The binder covered a surface of Streptomyces virginiamycin B lyase made of several short β-strands and their adjoining loops, in a sequence that may represent just one domain of the enzyme. The binder was a 125-residue nanobody, numbered straight along its chain without an antibody numbering scheme.

Target: MSDTPAVQEFAVADRDAGTYGITTGPDGALWLTFVHGGRIRRLTVDGGLTEYPLDSPSCRPAVIAPGPDGALWVTLETGAVARVAP

Starting nanobody: EVQLVESGGGLVQPGGSLRLSCAASGVTDYILQMGWFRQAPGKGREFVATHSNTGNSGRTNYADSVKGRFTISRDNAGNSVYLQMNSLRAEDTAVYYCLFGTLDSRTGATIRIYWGQGTQVTVSS

Predicted starting complex, target first:
Amino acid sequence: MSDTPAVQEFAVADRDAGTYGITTGPDGALWLTFVHGGRIRRLTVDGGLTEYPLDSPSCRPAVIAPGPDGALWVTLETGAVARVAP
Amino acid sequence: EVQLVESGGGLVQPGGSLRLSCAASGVTDYILQMGWFRQAPGKGREFVATHSNTGNSGRTNYADSVKGRFTISRDNAGNSVYLQMNSLRAEDTAVYYCLFGTLDSRTGATIRIYWGQGTQVTVSS
Repeated sequence: MSDTPAVQEFAVADRDAGTYGITTGPDGALWLTFVHGGRIRRLTVDGGLTEYPLDSPSCRPAVIAPGPDGALWVTLETGAVARVAP
Repeated sequence: EVQLVESGGGLVQPGGSLRLSCAASGVTDYILQMGWFRQAPGKGREFVATHSNTGNSGRTNYADSVKGRFTISRDNAGNSVYLQMNSLRAEDTAVYYCLFGTLDSRTGATIRIYWGQGTQVTVSS
């Protein structure tokens, strides 16, 4: 088995991105919302960083949480709710 | 420097219980999540449970295979996380790793994931 470092550091945003919400998904990855630019990013514990763009950079995603169907649900300050399948 | 100290592993019969503990020291950043992953021989590291600090009430999440049998909890004052494992089965045999994820409080742009060294849990008749 390859050794995993005791600490891993990940740059997940520029300073001005507005990291707001974070949750652990059902697969153990971290999901992050960025209010500025309308972005969601997924960070795996192995360091994989994947971006999921929303329909508009102005939608301002806020709270992200796992839902009962195994997907992630994201509130938008626009008043809508987005569903993101992992 | 951050250090994680795991304890509570061991050998137990099927149907038995164990309580794992993980204490963090030296943490100066905001703790986003604490949790447990496990790795059985010849398999990849598998999610078990997390406790997230996002939101007002905190959130727990469990792998389906352990839901209803395992309970994650934390000690607010001590930066410790616990895993109560009940109704243990042979398939729960694994090395259990605690995990702390932190956010750099000055910038909000960096996440650090800290792993413990692991504690062996063996469920055997």

All structures and binding changes here came from computational prediction, and none was observed in an experiment. Each mutant was made from and compared with the baseline, the best design up to that point. Swaps always refer to the nanobody.

The first mutant, T107S, removed a methyl group in CDR3. The starting design could not be placed reliably on the target, so T107 had no known partners. The swap was predicted to be harmless. The mutant could not be placed either, and the baseline stayed.

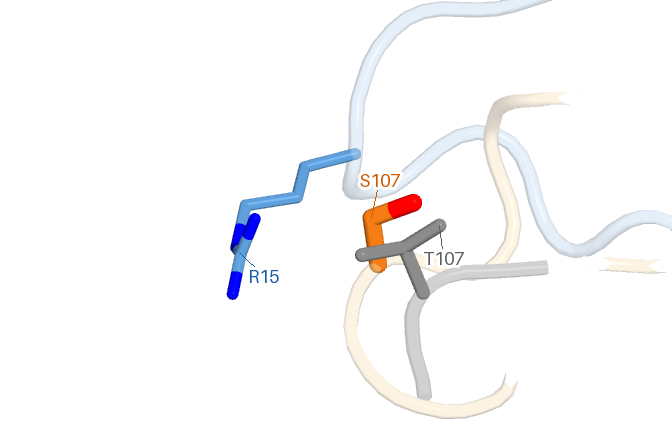
T107S near target R15, with the old side chain in gray, the new one in orange and target residues in blue. These views use one predicted model apiece and draw its polar contacts as dashes; only those that persist from model to model count as bonds in the text.

A109W replaced a small CDR3 residue, also without assignable contacts, with the largest aromatic one. Predicted affinity held level. The added bulk produced no dependable binding mode, and the swap was set aside.

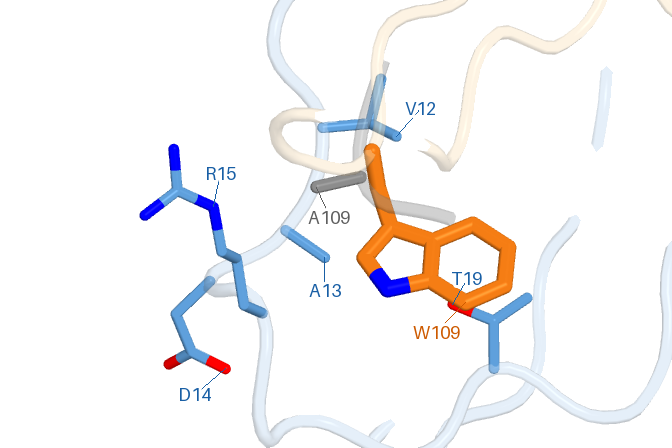
A109W with target V12, A13, D14, R15 and T19.

A109L put a flexible aliphatic side chain at the same position. It was predicted to be tolerated, without benefit. With the complex still undefined, the result said little about what this position preferred, and alanine remained.

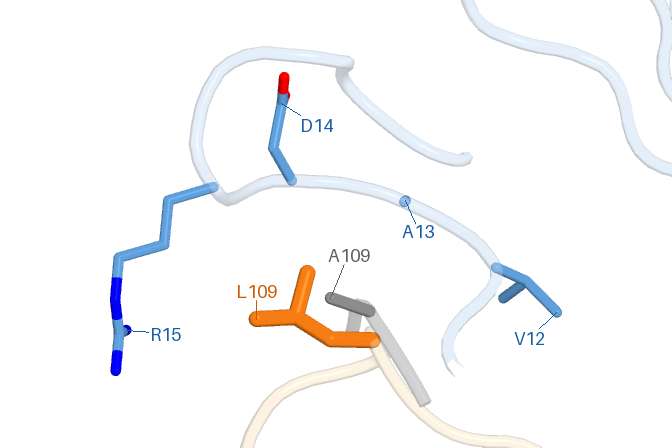
A109L beside target residues V12 to R15.

R112G stripped a charged side chain from CDR3, where its partners were still unknown. The mutant was expected to be a weaker binder and was dropped. Lost charge or a floppier backbone could have been responsible, but neither design had a trustworthy placement to show which.

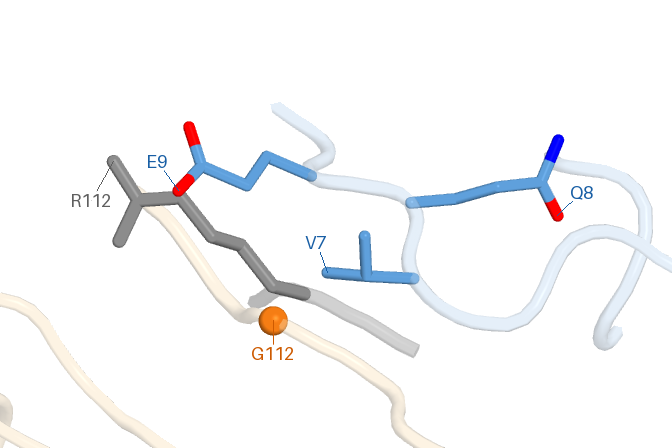
R112G alongside target V7, Q8 and E9.

Q33M in CDR1, G55R in CDR2 and I113L in CDR3 came together, at positions with no established contacts. Predicted affinity rose, and the mutant became the baseline. A defined complex now appeared: M33 rested on target L30, R55 lay against target Y20, and L113 made a backbone-to-backbone hydrogen bond with target Q8 while touching target F10 and V45. Nonpolar contact may have anchored CDR3 along the target strand, though no single swap could be credited.

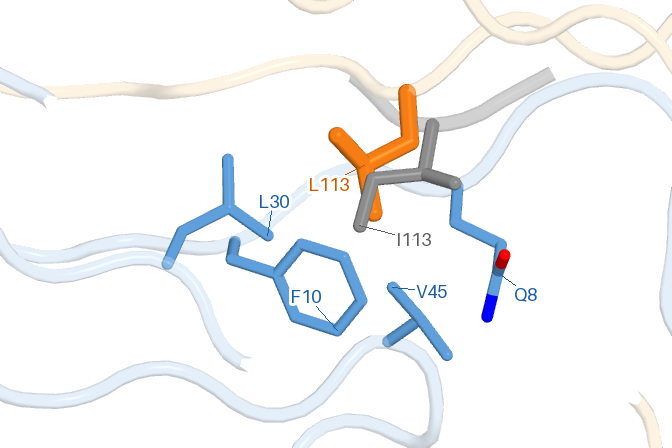
I113L among target Q8, F10, L30 and V45.

The next mutant combined L103A, A109W and Y114M in CDR3. L103 had grazed target T19, A109 had touched target A13 and paired with the backbone of target V12 and A13, and Y114 had leaned on target V7. The set was predicted to be harmless but no better, and was not kept. A103 made no lasting contact, while M114 touched target P5 and V7. W109 kept the V12 bond, lost A13, reached target R15, G18 and T19, and hydrogen-bonded to the R15 backbone. Gains and losses may have cancelled.

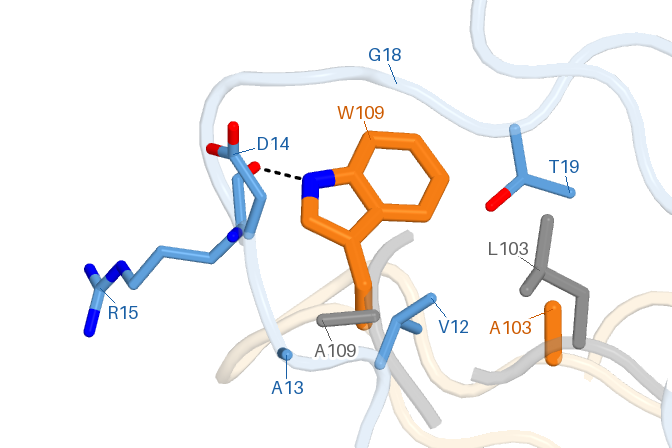
A109W and L103A, with target V12 to R15, G18 and T19.

L32F in CDR1 was joined by T54W and R55V in CDR2. Binder L32 had sat against target I22, T54 had brushed it, and R55 had lain on target Y20. Predicted affinity was about unchanged, so the baseline stood. F32 added target L30, and W54 covered target Y20, G21 and I22, hydrogen-bonding to the Y20 backbone. However, V55 scarcely reached Y20 and binder M33 lost L30, so the aromatic rings may only have replaced contact given up nearby.

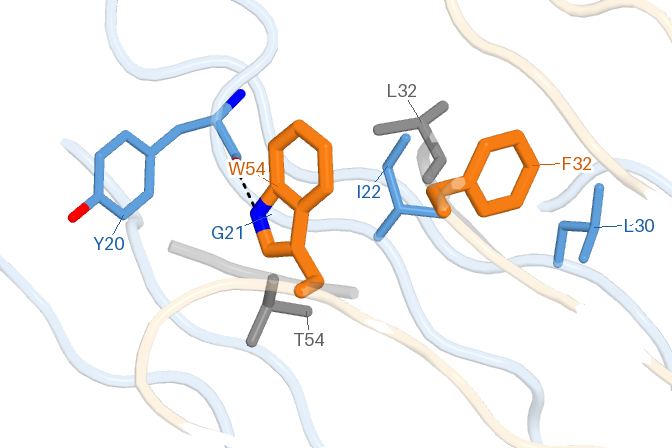
T54W and L32F around target Y20, G21, I22 and L30.

L113S put a small polar residue in place of the leucine that paired with target Q8 and touched target F10 and V45. The swap was predicted to be severely damaging and was discarded. The nanobody no longer had a reliable placement. Serine can make the same backbone bond, so the likely cause was the missing hydrophobic side chain.

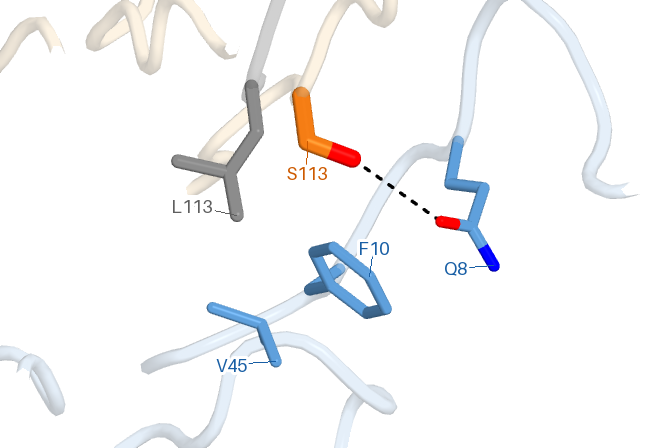
L113S with target Q8, F10 and V45.

S52R and R55K in CDR2 were paired with T110L in CDR3. The old residues had contacted target I22, Y20 and E9, respectively. The combination was expected to hurt and was not carried forward. Again no dependable complex emerged. Arginine may have been too large for the serine's place, but the other swaps could equally have been at fault.

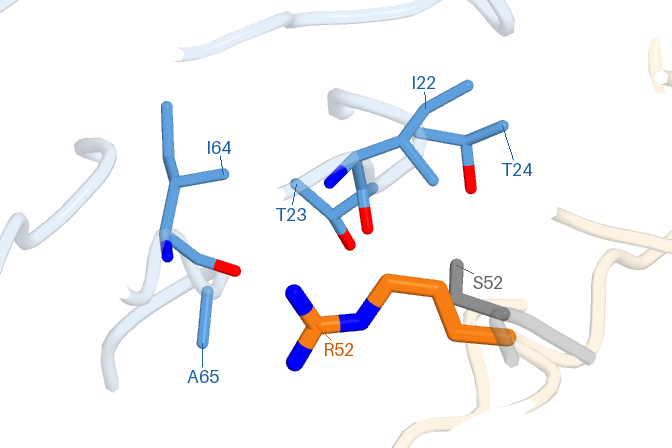
S52R, overlaid on the baseline's pose, with target I22 to T24, I64 and A65.

A109V enlarged the alanine that touched target A13 and bonded to the backbone of target V12 and A13. This mutant was expected to be a stronger binder and became the baseline. Valine kept the V12 backbone bond, though not the A13 one, and nestled against target V12, A13 and T19. Its compact, β-branched side chain probably suited a strand-like stretch while adding nonpolar contact. Leucine and tryptophan had brought no predicted gain here, although in different backgrounds.

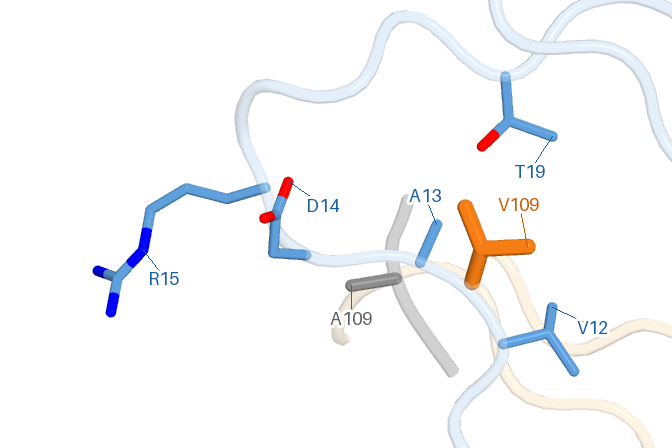
A109V with target V12 to R15 and T19.

S52T added a methyl group to a CDR2 serine that now only skimmed target T23 and T24. It was predicted to be tolerated, with no advantage, and serine stayed. Threonine made only faint contact with T24, and binder N61 lost its hydrogen bond to that residue. The methyl apparently found nothing useful to fill.

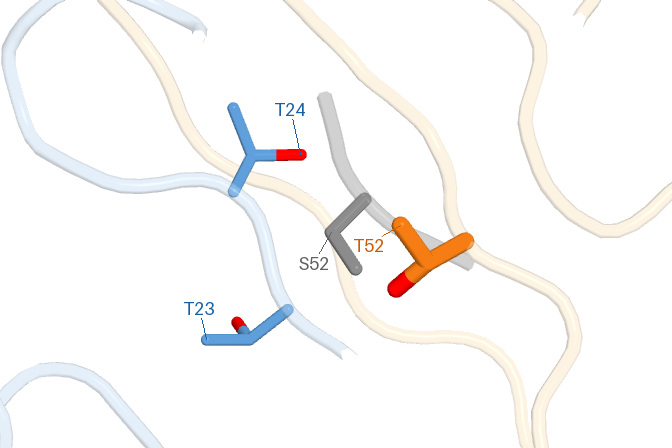
S52T next to target T23 and T24.

I111F changed a CDR3 isoleucine that paired with the backbone of target F10 and sat among target V12, L30, L32 and L43. Predicted affinity fell, and the swap was rejected. The ring kept those contacts and added target F10 and I22. Elsewhere, binder L103 gained target T19, but binder F47, N61 and V109 lost interactions with target G28, T24 and V12, respectively. The hydrophobic patch was probably well filled already, so extra bulk disturbed the surrounding fit.

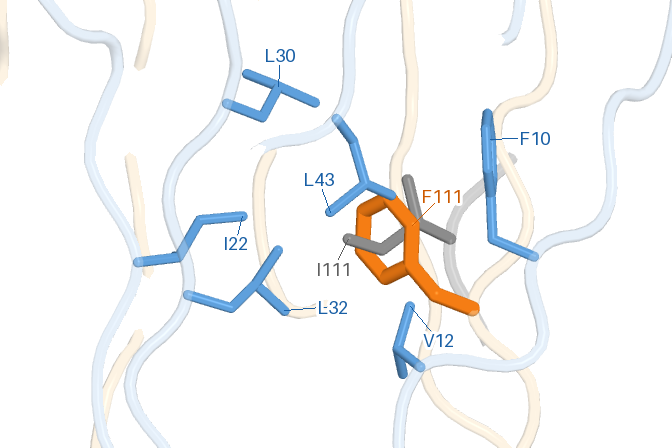
I111F amid target F10, V12, I22, L30, L32 and L43.

R59I replaced a CDR2 arginine that lay on target A65 and P66 and hydrogen-bonded to the P66 backbone. The change was predicted to be harmless, though not helpful, and was not adopted. Isoleucine kept only A65, while CDR3 gained contacts with target R15 and T19 and lost some with target V12 and L43. The arginine's hydrogen bond therefore seemed dispensable.

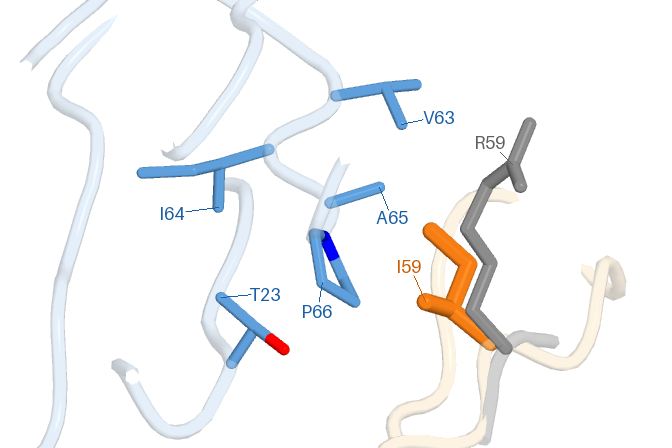
R59I, with the earlier binder overlaid on the new pose, near target T23 and V63 to P66.

T54F in CDR2 came with T107E and L113F in CDR3. T54 had touched target I22, T107 had lacked a steady partner, and L113 had engaged target Q8, F10 and V45. Together the swaps were predicted to be advantageous, and they entered the baseline. F54 covered target G21 and I22, E107 formed a salt bridge with target R15, and F113 kept leucine's contacts while reaching target L30 and L43. Binder S52 took over from T50 in hydrogen-bonding to target T24. Fuller hydrophobic coverage was a plausible cause, but the individual contributions could not be separated.

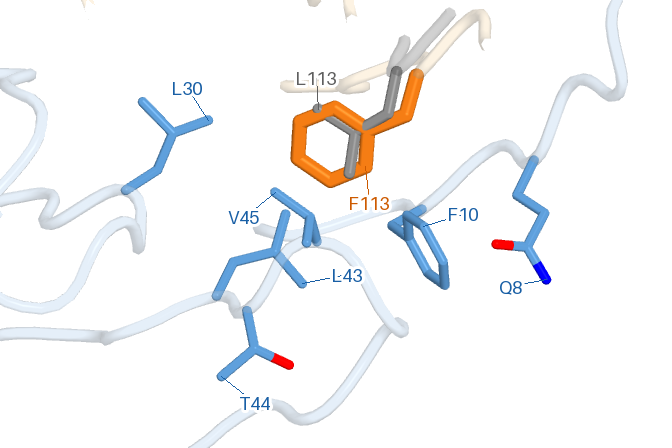
L113F among target Q8, F10, L30 and L43 to V45.

R106S shortened a CDR3 arginine that had no consistent contact with the target. Predicted affinity stayed much the same, and arginine was retained. S106 hydrogen-bonded to target R15 through its own backbone, which suggested that the side chain mattered little here.

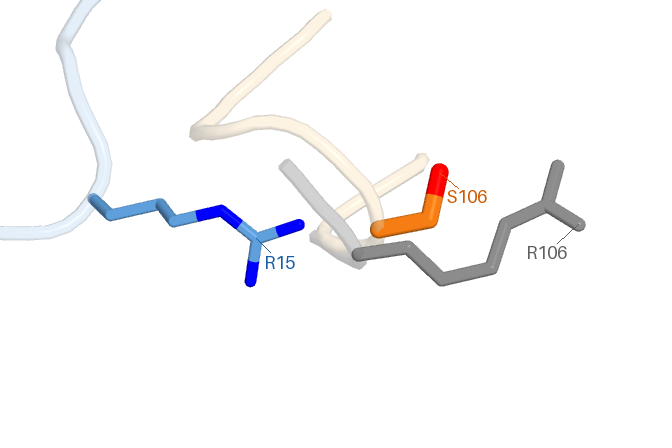
R106S near target R15.

G108L gave a side chain to a CDR3 glycine that lightly brushed target A13, D14 and R15. The swap was predicted to be helpful and joined the baseline. Leucine settled on target A11, while binder E107 lost its salt bridge with R15. Covering the alanine, and perhaps stiffening the loop, apparently outweighed that ion pair.

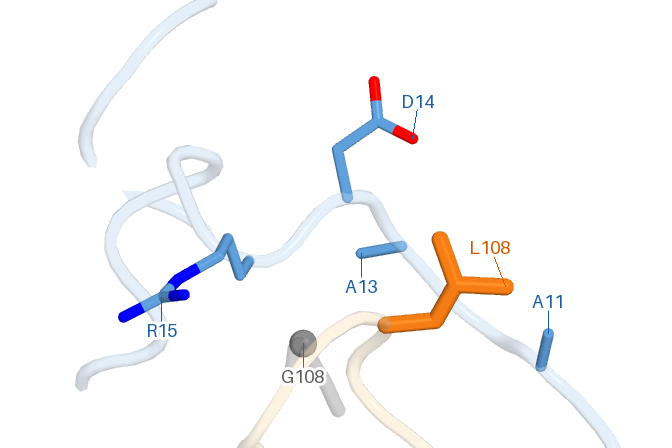
G108L with target A11, A13, D14 and R15.

L32I moved the side-chain branch of a CDR1 residue that by then touched target I22 and L30. Predicted affinity rose, making this the new baseline. Isoleucine kept only L30, binder F113 lost its own contact with L30, and binder R55 gained a hydrogen bond to the backbone of target T19. The neighbouring loops may have settled more favorably, but the contacts did not clearly explain the gain.

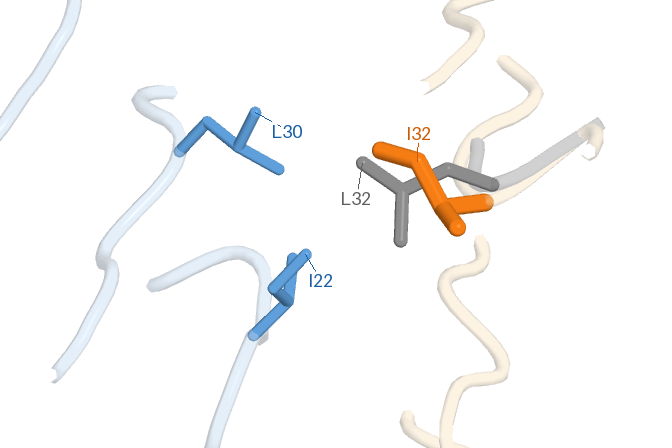
L32I beside target I22 and L30.

F54T, L108G and F113I returned three positions to their starting residues. F54 had covered target Y20, G21 and I22, L108 had rested on target A11, and F113 had paired with target Q8 and touched target F10, L43 and V45. The mutant was expected to be a much weaker binder and was discarded. T54 and G108 made only glancing contacts, and I113 held on to just Q8 and F10. Binder S52 and R55 also lost hydrogen bonds to the target backbone. Shrinking several hydrophobic contacts at once probably loosened the interface, with no single swap identifiable as the cause.

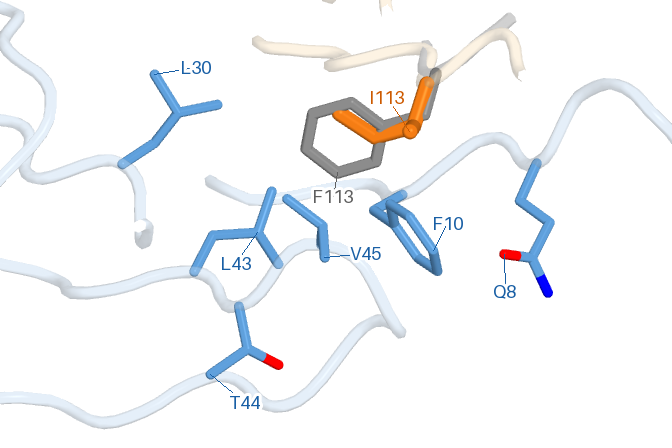
F113I with target Q8, F10, L30 and L43 to V45.

The best design overall was the baseline reached with L32I, which also carried Q33M, T54F, G55R, T107E, G108L, A109V and L113F. It had a well-defined modelled interface and was expected to be a far stronger binder than the starting nanobody.

Final nanobody: EVQLVESGGGLVQPGGSLRLSCAASGVTDYIIMMGWFRQAPGKGREFVATHSNFRNSGRTNYADSVKGRFTISRDNAGNSVYLQMNSLRAEDTAVYYCLFGTLDSRELVTIRFYWGQGTQVTVSS

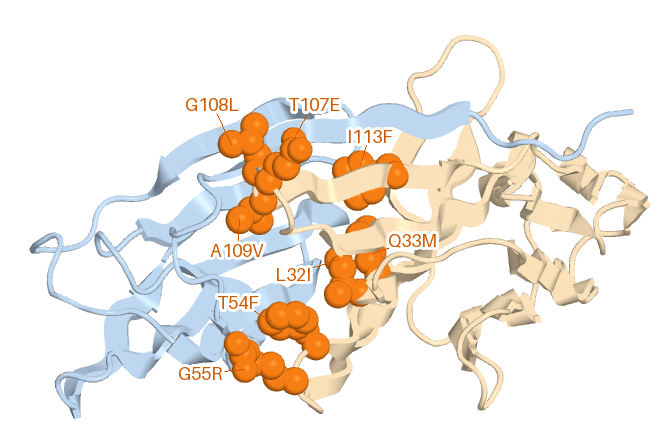
The whole final complex, with the target in pale blue, the binder in pale orange and side chains that differ from the start as orange spheres.

On this target, the predictions favored a CDR3 that ran as an extra strand, with binder V109, I111, F113 and framework W115 pairing with the target backbone between A6 and A13. Hydrophobic side chains of the right size appeared to secure it: leucine at 108 over target A11, compact valine at 109, isoleucine at 111 against target V12, L30 and L43, and leucine or phenylalanine at 113 against target F10 and V45. Binder R112 formed a salt bridge with target E9.

Beside that strand, the favored design placed binder I32 and M33 on target L30, aromatic F54 over target Y20 to I22, and R55 at target T19 and Y20. Binder T50, S52 and N61 supplied small polar side chains for target T24. The predictions argued against serine at 113, phenylalanine at 111, shrinking 54, 108 and 113 together and, less certainly, glycine at 112 or the combination of S52R, R55K and T110L. Added contacts alone did not ensure a predicted gain, and the arginines at binder positions 59 and 106 appeared replaceable.